Client: The target is 2-amino-4-hydroxy-6-hydroxymethyldihydropteridine pyrophosphokinase from Weeksellaceae: MSQHEATLLLGSNLGDRKINIEVALRRIETEVGVIIEKTDLIITDPVEFDSNNFFCNIAVLIKTQYSPKKLLNLLKTIEREMGRAKDTLIAGGYQDRIIDIDIVLYNGLRFYCKDLEIPHQKHMYERDFSRRLLDALIKHKKQ

The starting design is a 63-residue minibinder: MIEIYDNLSESVIKKIRENLKDVDYEDGDVYLELFDDDDGKYVRVYVEIDDDGNMKVYKSDDQ

Predicted starting complex, target first:
């Protein structure tokens, strides 16, 4: 049975953001795989415009036995269950979900289909906070 | 069903099968880049998926 290495990026901008991330990480360890490294949480302002809510973000490195598509489906299930359980009761204009979990890397694979791009283009090439977290993750792995 | 339309090593074919697990026709065609352990090189692969979930696998050119 193969073990795969995946890098995930989590974010929350609604409710108790730190608790939301902690809950998501526990579900990942229970249902998806083993977390082998994680960054510190960072807090990012809703820069410039768009939201009254700041974001908490973290990057994690996991070992998982699941294929890229199964991994995506498991993570989407976590997002839906967490969002439906909490966000439907929270006033604030952003009632869709309280957690985002993105696959950024999966082994050394390039894998592109309709709804899955590995490496994740925006986190790899467009978002400074994501690159800082990914760089921090590499430093933690050395320890 | 997966059909291989180019000469690929068994190690690459095994990786293709592993990485295509749980993929279906709603995902559309798939592009992969995989390391070939037998050749020590990366291989680019294109996968066509039909409505029945049958997959045809081709080596992708660098052009």
């Amino acid at each position: 049975m193969s073990q795969h290495e995946a890098t995930l990026l989590l974010g929350s901008n609604l409710g108790d953001r730190k608790i939301n991330i902690e809950v998501a990480l526990r579900r990942i360890e229970t249902e998806v795989g083993v977390i082998i490294e994680k960054t510190d949480l960072i807090i990012t302002d809703p820069v410039e415009f768009d939201s009254n809510n700041f974001f908490c973000n973290i990057a994690v490195l996991i070992k998982t036995q699941y294929s890229p598509k199964k991994l995506l489906n498991l993570l989407k299930t976590i997002e839906r269950e967490m969002g439906r359980a909490k966000d439907t009761l929270i006033a604030g204009g952003y009632q869709d979900r309280i957690i985002d979990i993105d696959i950024v890397l999966y082994n050394g694979l390039r894998f592109y289909c309709k709804d899955l791009e590995i490496p994740h283009q925006k986190h790899m090439y467009e978002r400074d906070f994501s690159r800082r977290l990914l760089d921090a993750l590499i430093k933690h792995k050395k320890q | 069903m997966i059909e291989i339309y180019d000469n690929l090593s068994e190690s690459v074919i095994k990786k293709i099968r592993e990485n295509l697990k749980d993929v279906d026709y709603e995902d559309g065609d798939v592009y992969l880049e995989l390391f070939d352990d037998d050749d020590g090189k990366y291989v680019r692969v294109y996968v066509e998926i039909d409505d029945d979930g049958n997959m045809k696998v081709y080596k992708s050119d660098d052009q």

Where do they meet?

Consultant: The binder's second strand, including residues 30 to 34, pairs through backbone hydrogen bonds with the target strand running from R110 to C113. Its side chains meet target L109, R110, F111 and Y112. The binder's first helix also reaches L109, and the following loop lies along target S67, K69, K70, C113 and K114. These structures are computed, so every effect on binding is a prediction rather than a measurement.

Client: Each trial modifies the best design so far, the incumbent, and is compared with it. What does the binder swap V30R do?

Consultant: Predicted affinity is far lower. Binder V30, on the pairing strand, rests against target F111, and with arginine there the binder has no reliable placement. A long, charged side chain probably suits that aromatic surface poorly. The starting design stays.

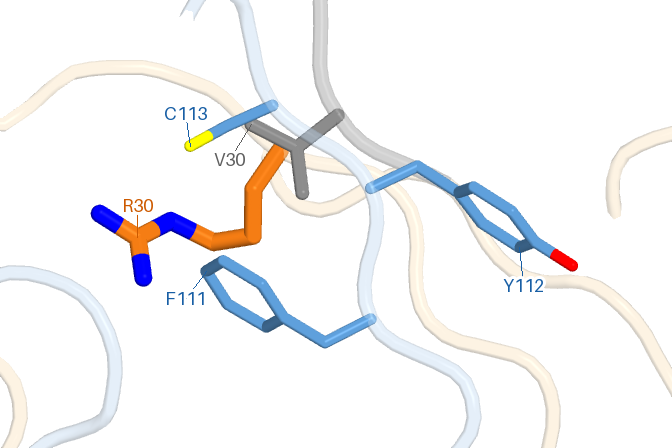
V30R beside target F111, Y112 and C113, with the old side chain gray, the new one orange and target residues blue. Throughout, dashed lines are the polar contacts of just the one model drawn; the description keeps to bonds found in a majority of the models.

Client: What about L32M, further along that strand?

Consultant: The modelled interaction gets stronger, making this the incumbent. Leucine lies against target F111, whereas methionine reaches both F111 and L109. Its flexible, nonpolar chain may fit this hydrophobic patch more easily than branched leucine does.

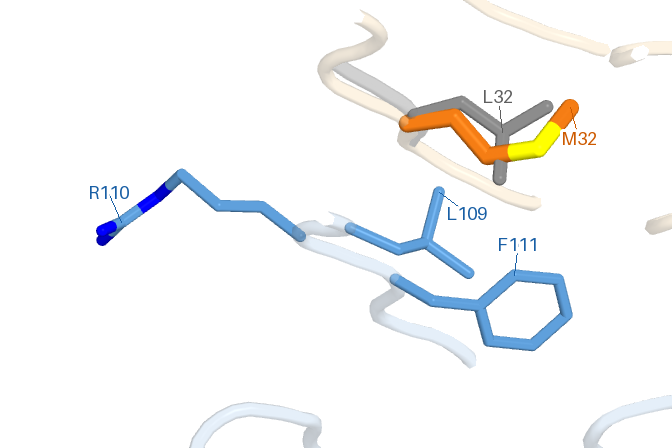
L32M with target L109, R110 and F111.

Client: How do E26H, V30T and E33R fare together?

Consultant: Predicted affinity is lower, so none is kept. Binder E33 forms a salt bridge with target R110. Arginine preserves the backbone hydrogen bond but puts like charges together, a plausible cost. Binder T30 contacts target C113 as well as F111, and loop position 26 only grazes target K114 either way. No swap can be blamed individually.

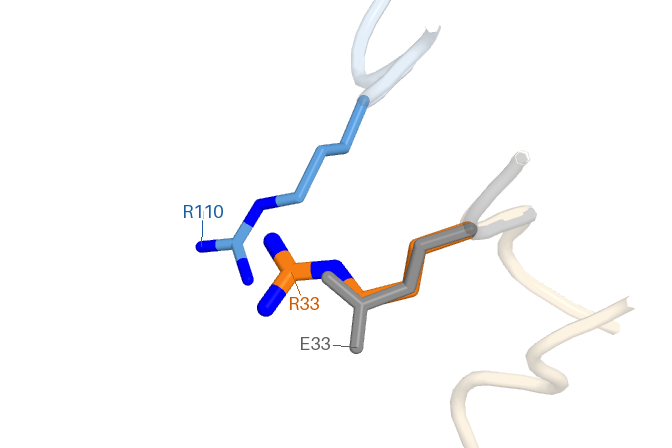
E33R next to target R110.

Client: And E33R combined with N19A and D29V?

Consultant: The modelled interaction gets much weaker, and the incumbent stands. No dependable complex emerges, so only the old contacts offer clues. Besides giving up the salt bridge to target R110, the variant shortens helix residue N19, which leans on target L109. Binder D29 only skims target Y112 and C113. Several costs may be adding up.

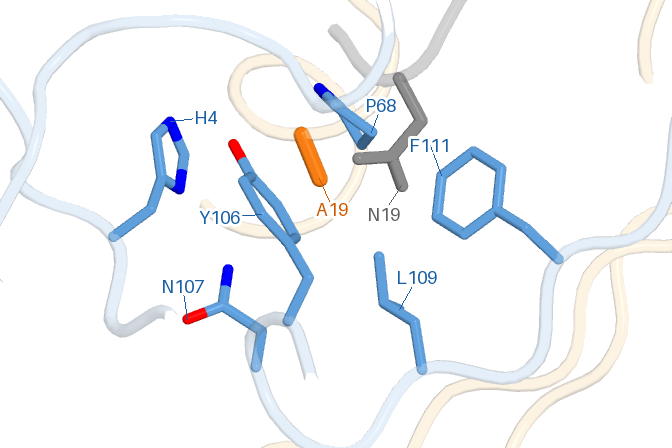
N19A among target H4, P68, Y106, N107, L109 and F111.

Client: What happens with V23I, Y31L and Y42E?

Consultant: Predicted affinity is about the same, and the swaps are dropped. Binder I23 sits more fully against target K69 and F111, while L31 retains tyrosine's backbone bond and packing with target Y112. Position 42, on the third strand, loses a faint touch on target G108. Elsewhere, binder N19 gains F111 and binder L34 loses L109, so gains and losses may cancel.

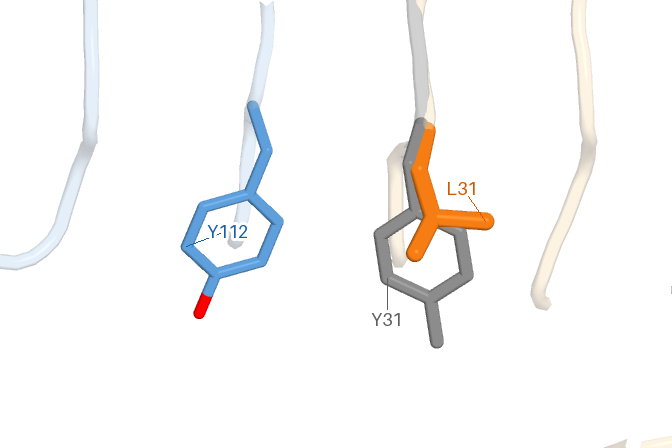
Y31L against target Y112.

Client: How about S9T, Y31H and D37K?

Consultant: The modelled interaction is essentially unchanged, leaving the incumbent in place. Binder loop positions 9 and 37 make no lasting target contact before or after. H31 keeps the backbone bond and packing with target Y112, and the same shifts appear at binder N19 and L34. Position 31 apparently need not be tyrosine, which makes sense for a hydrogen bond made by the main chain.

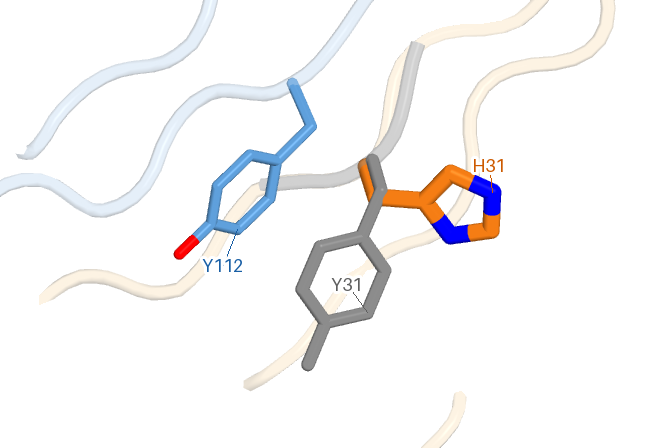
Y31H against target Y112.

Client: What comes of K21Q, D29N and E33F?

Consultant: Far lower predicted affinity, so these are discarded. The variant finds no convincing position on the target. In the incumbent, K21 bonds to target S67 through backbone, D29 is peripheral, and E33 pairs with the charge of target R110. Putting a bulky nonpolar ring in place of that glutamate is a reasonable suspect, though the trial does not isolate it.

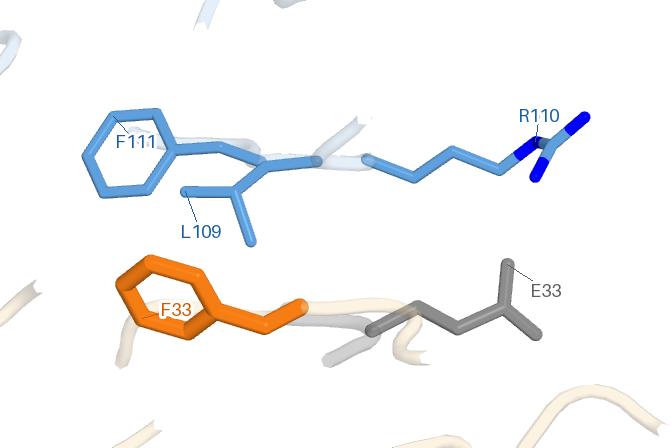
E33F with target L109, R110 and F111.

Client: What do N19L, D29T and L34F do?

Consultant: Predicted affinity is higher, and all three enter the incumbent. Binder L19 contacts target P68 as well as L109, plausibly because leucine suits those nonpolar neighbours better than asparagine. F34 keeps the contact with L109, and T29 remains marginal. Elsewhere, binder E18 gains a hydrogen bond and packing with target H4, and binder L20 meets F111, while binder D22 loses its bond to S67 and its packing with K69 and K70. The credit belongs to the set.

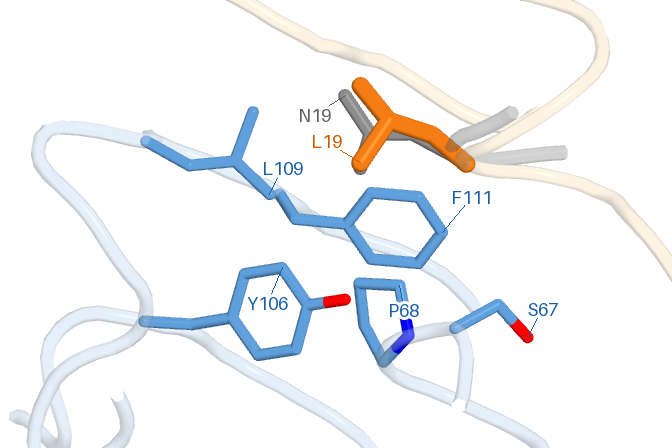
N19L amid target S67, P68, Y106, L109 and F111.

Client: What does E33Q do alone?

Consultant: Predicted affinity holds about level, so glutamate stays. Both residues make the backbone bond to target R110 and lie against it. In this incumbent E33 no longer shows the salt bridge, which may explain why a neutral side chain of similar shape serves equally well.

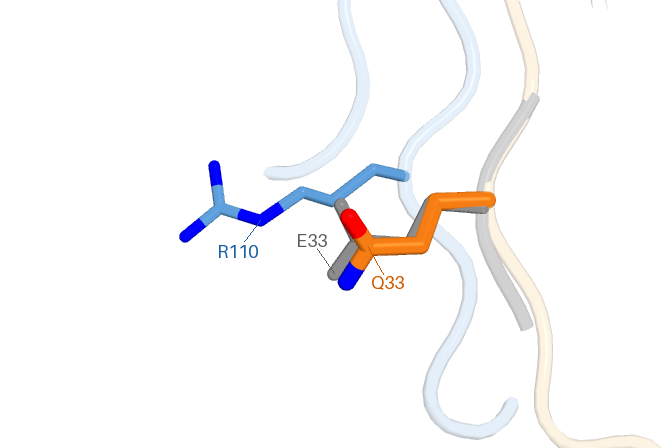
E33Q beside target R110.

Client: And M32R?

Consultant: The modelled interaction becomes far weaker, and methionine is retained. Binder M32 nestles against target F111, while the arginine variant cannot be placed with confidence. As at position 30, the likely problem is a charge pushed onto a hydrophobic surface, where it would have to shed water with little in return.

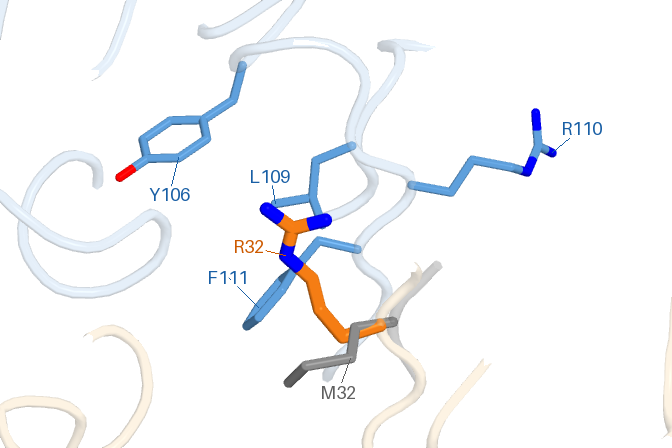
M32R laid onto the earlier design's pose, with target Y106, L109, R110 and F111.

Client: Suppose E18S, K21S and Y31S go in together?

Consultant: That gives lower predicted affinity, and the incumbent holds. Binder E18 hydrogen bonds and packs with target S2 and H4, whereas serine only brushes H4 and S67. S21 preserves the backbone bond to target S67. S31 keeps its backbone bond to target Y112 but loses the packing. Serine seems too short at 18, at 31 or at both.

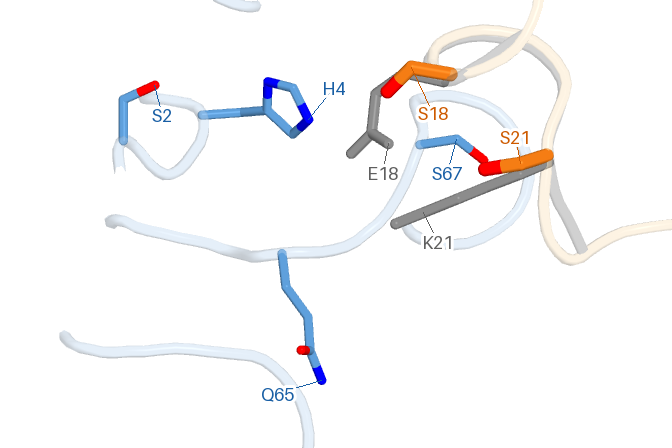
E18S and K21S with target S2, H4, Q65 and S67.

Client: What if E33Q comes with I4F and Y46L?

Consultant: The modelled interaction gets stronger, and this becomes the incumbent. Binder Q33 keeps its backbone bond and packing with target R110 and adds a further hydrogen bond to it, while binder L20 loses target F111. Positions 4 and 46, on the first and third strands, have no persistent target contact before or after. Since E33Q alone changed little, one or both of those swaps seem to matter, perhaps by adjusting the binder's fold. The contacts don't show how.

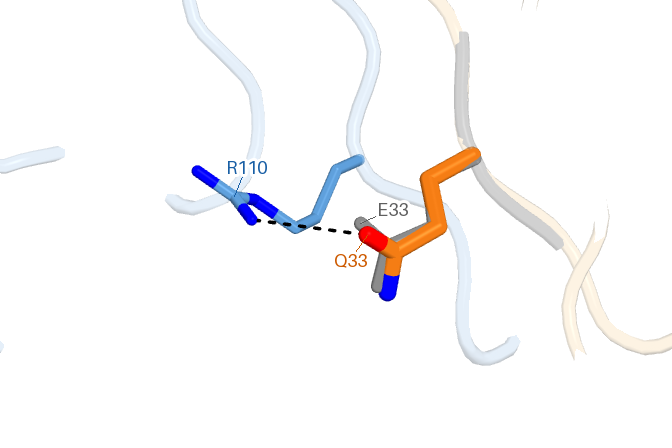
E33Q and target R110.

Client: How does E26D turn out?

Consultant: Predicted affinity is much lower, so E26 stays. This binder loop residue now forms a salt bridge with target K114, and the aspartate variant has no trustworthy bound arrangement. Aspartate keeps the charge but is one carbon shorter, so reach or loop shape may matter. The contacts alone hardly explain so large a loss.

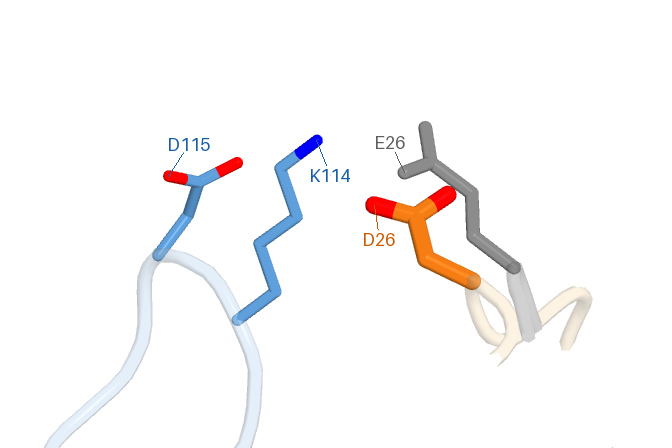
E26D laid onto the earlier design's pose, near target K114 and D115.

Client: What about D22G, Y31K and M55H?

Consultant: A much weaker modelled interaction results, and none is carried forward. The binder's placement becomes uncertain. Beforehand, its D22 only grazes target K70, Y31 lies against target Y112, and M55, on the fourth strand, has no stable target contact. Glycine might loosen the loop, lysine might be repelled by target R110, or histidine might disturb the fold. The trial cannot separate these.

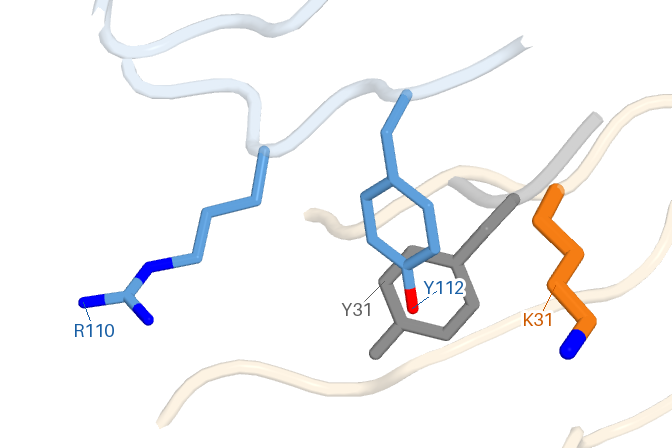
Y31K with target R110 and Y112.

Client: And E18R, in the helix?

Consultant: Predicted affinity ends up far lower, and the incumbent is unchanged. Binder E18 hydrogen bonds to target H4 and rests against it, but with arginine no credible complex appears. Replacing a negative hydrogen bond acceptor with a larger, positive donor probably spoils that pairing.

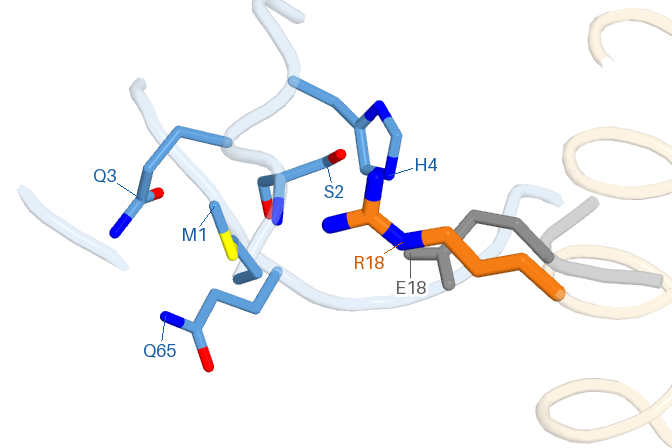
E18R laid onto the earlier design's pose, with target M1, S2, Q3, H4 and Q65.

Client: How do D22Q, V23Y and Q33Y fare?

Consultant: The modelled interaction gets far weaker, so they are left out. No well-defined binding position remains. In the incumbent, V23 fits against target K69 and K70, Q33 hydrogen bonds to target R110, and D22 scarcely reaches K70. Either tyrosine could be too bulky. Both trials with a ring at 33 fare badly, but each includes other swaps.

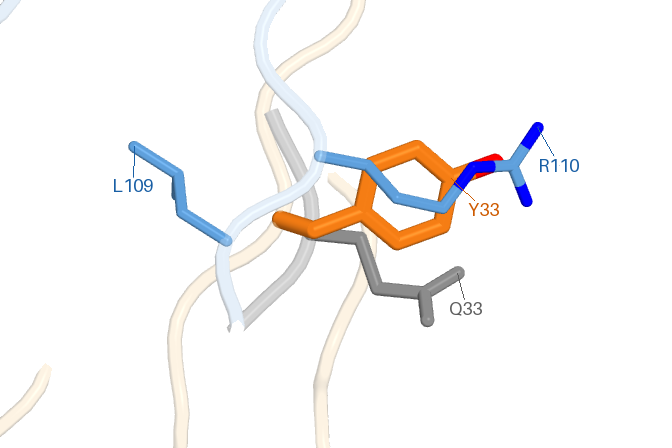
Q33Y laid onto the earlier design's pose, beside target L109 and R110.

Client: Which design is best overall?

Consultant: The one carrying I4F, N19L, D29T, L32M, E33Q, L34F and Y46L: MIEFYDNLSESVIKKIRELLKDVDYEDGTVYMQFFDDDDGKYVRVLVEIDDDGNMKVYKSDDQ

Its predicted affinity is far higher than the starting design's, and its interface is modelled with confidence.

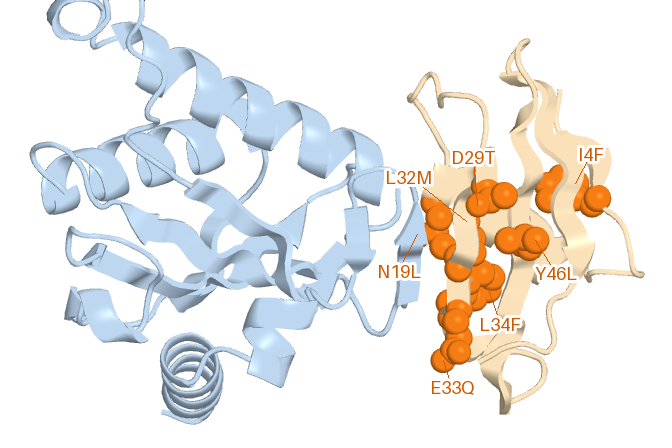
The whole final complex, with the target pale blue, the binder pale orange and side chains that differ from the start as orange spheres.

Client: So what does this target want from a binder?

Consultant: The predictions favor a strand whose positions 31 and 33 pair with the backbone of target Y112 and R110, beside nonpolar side chains covering the hydrophobic patch. That means binder V30 and M32 on F111, F34 on L109, and L19 between P68 and L109. Of the gains, only L32M is isolated. Position 31 appears to accept tyrosine, leucine or histidine, each large enough to lie against Y112, while 33 suits glutamine or glutamate.

Around that core, they favor glutamate at binder 18 for target H4 and at 26 for target K114. The binder loop also supplies K21's backbone bond to S67, with V23 and Y25 against K69.

They argue most clearly against arginine at binder 18, 30 or 32, and against shortening E26 to aspartate. More tentatively, since those swaps come in groups, they disfavor arginine or aromatic rings at 33, tyrosine at 23, serine at 18, and serine or lysine at 31.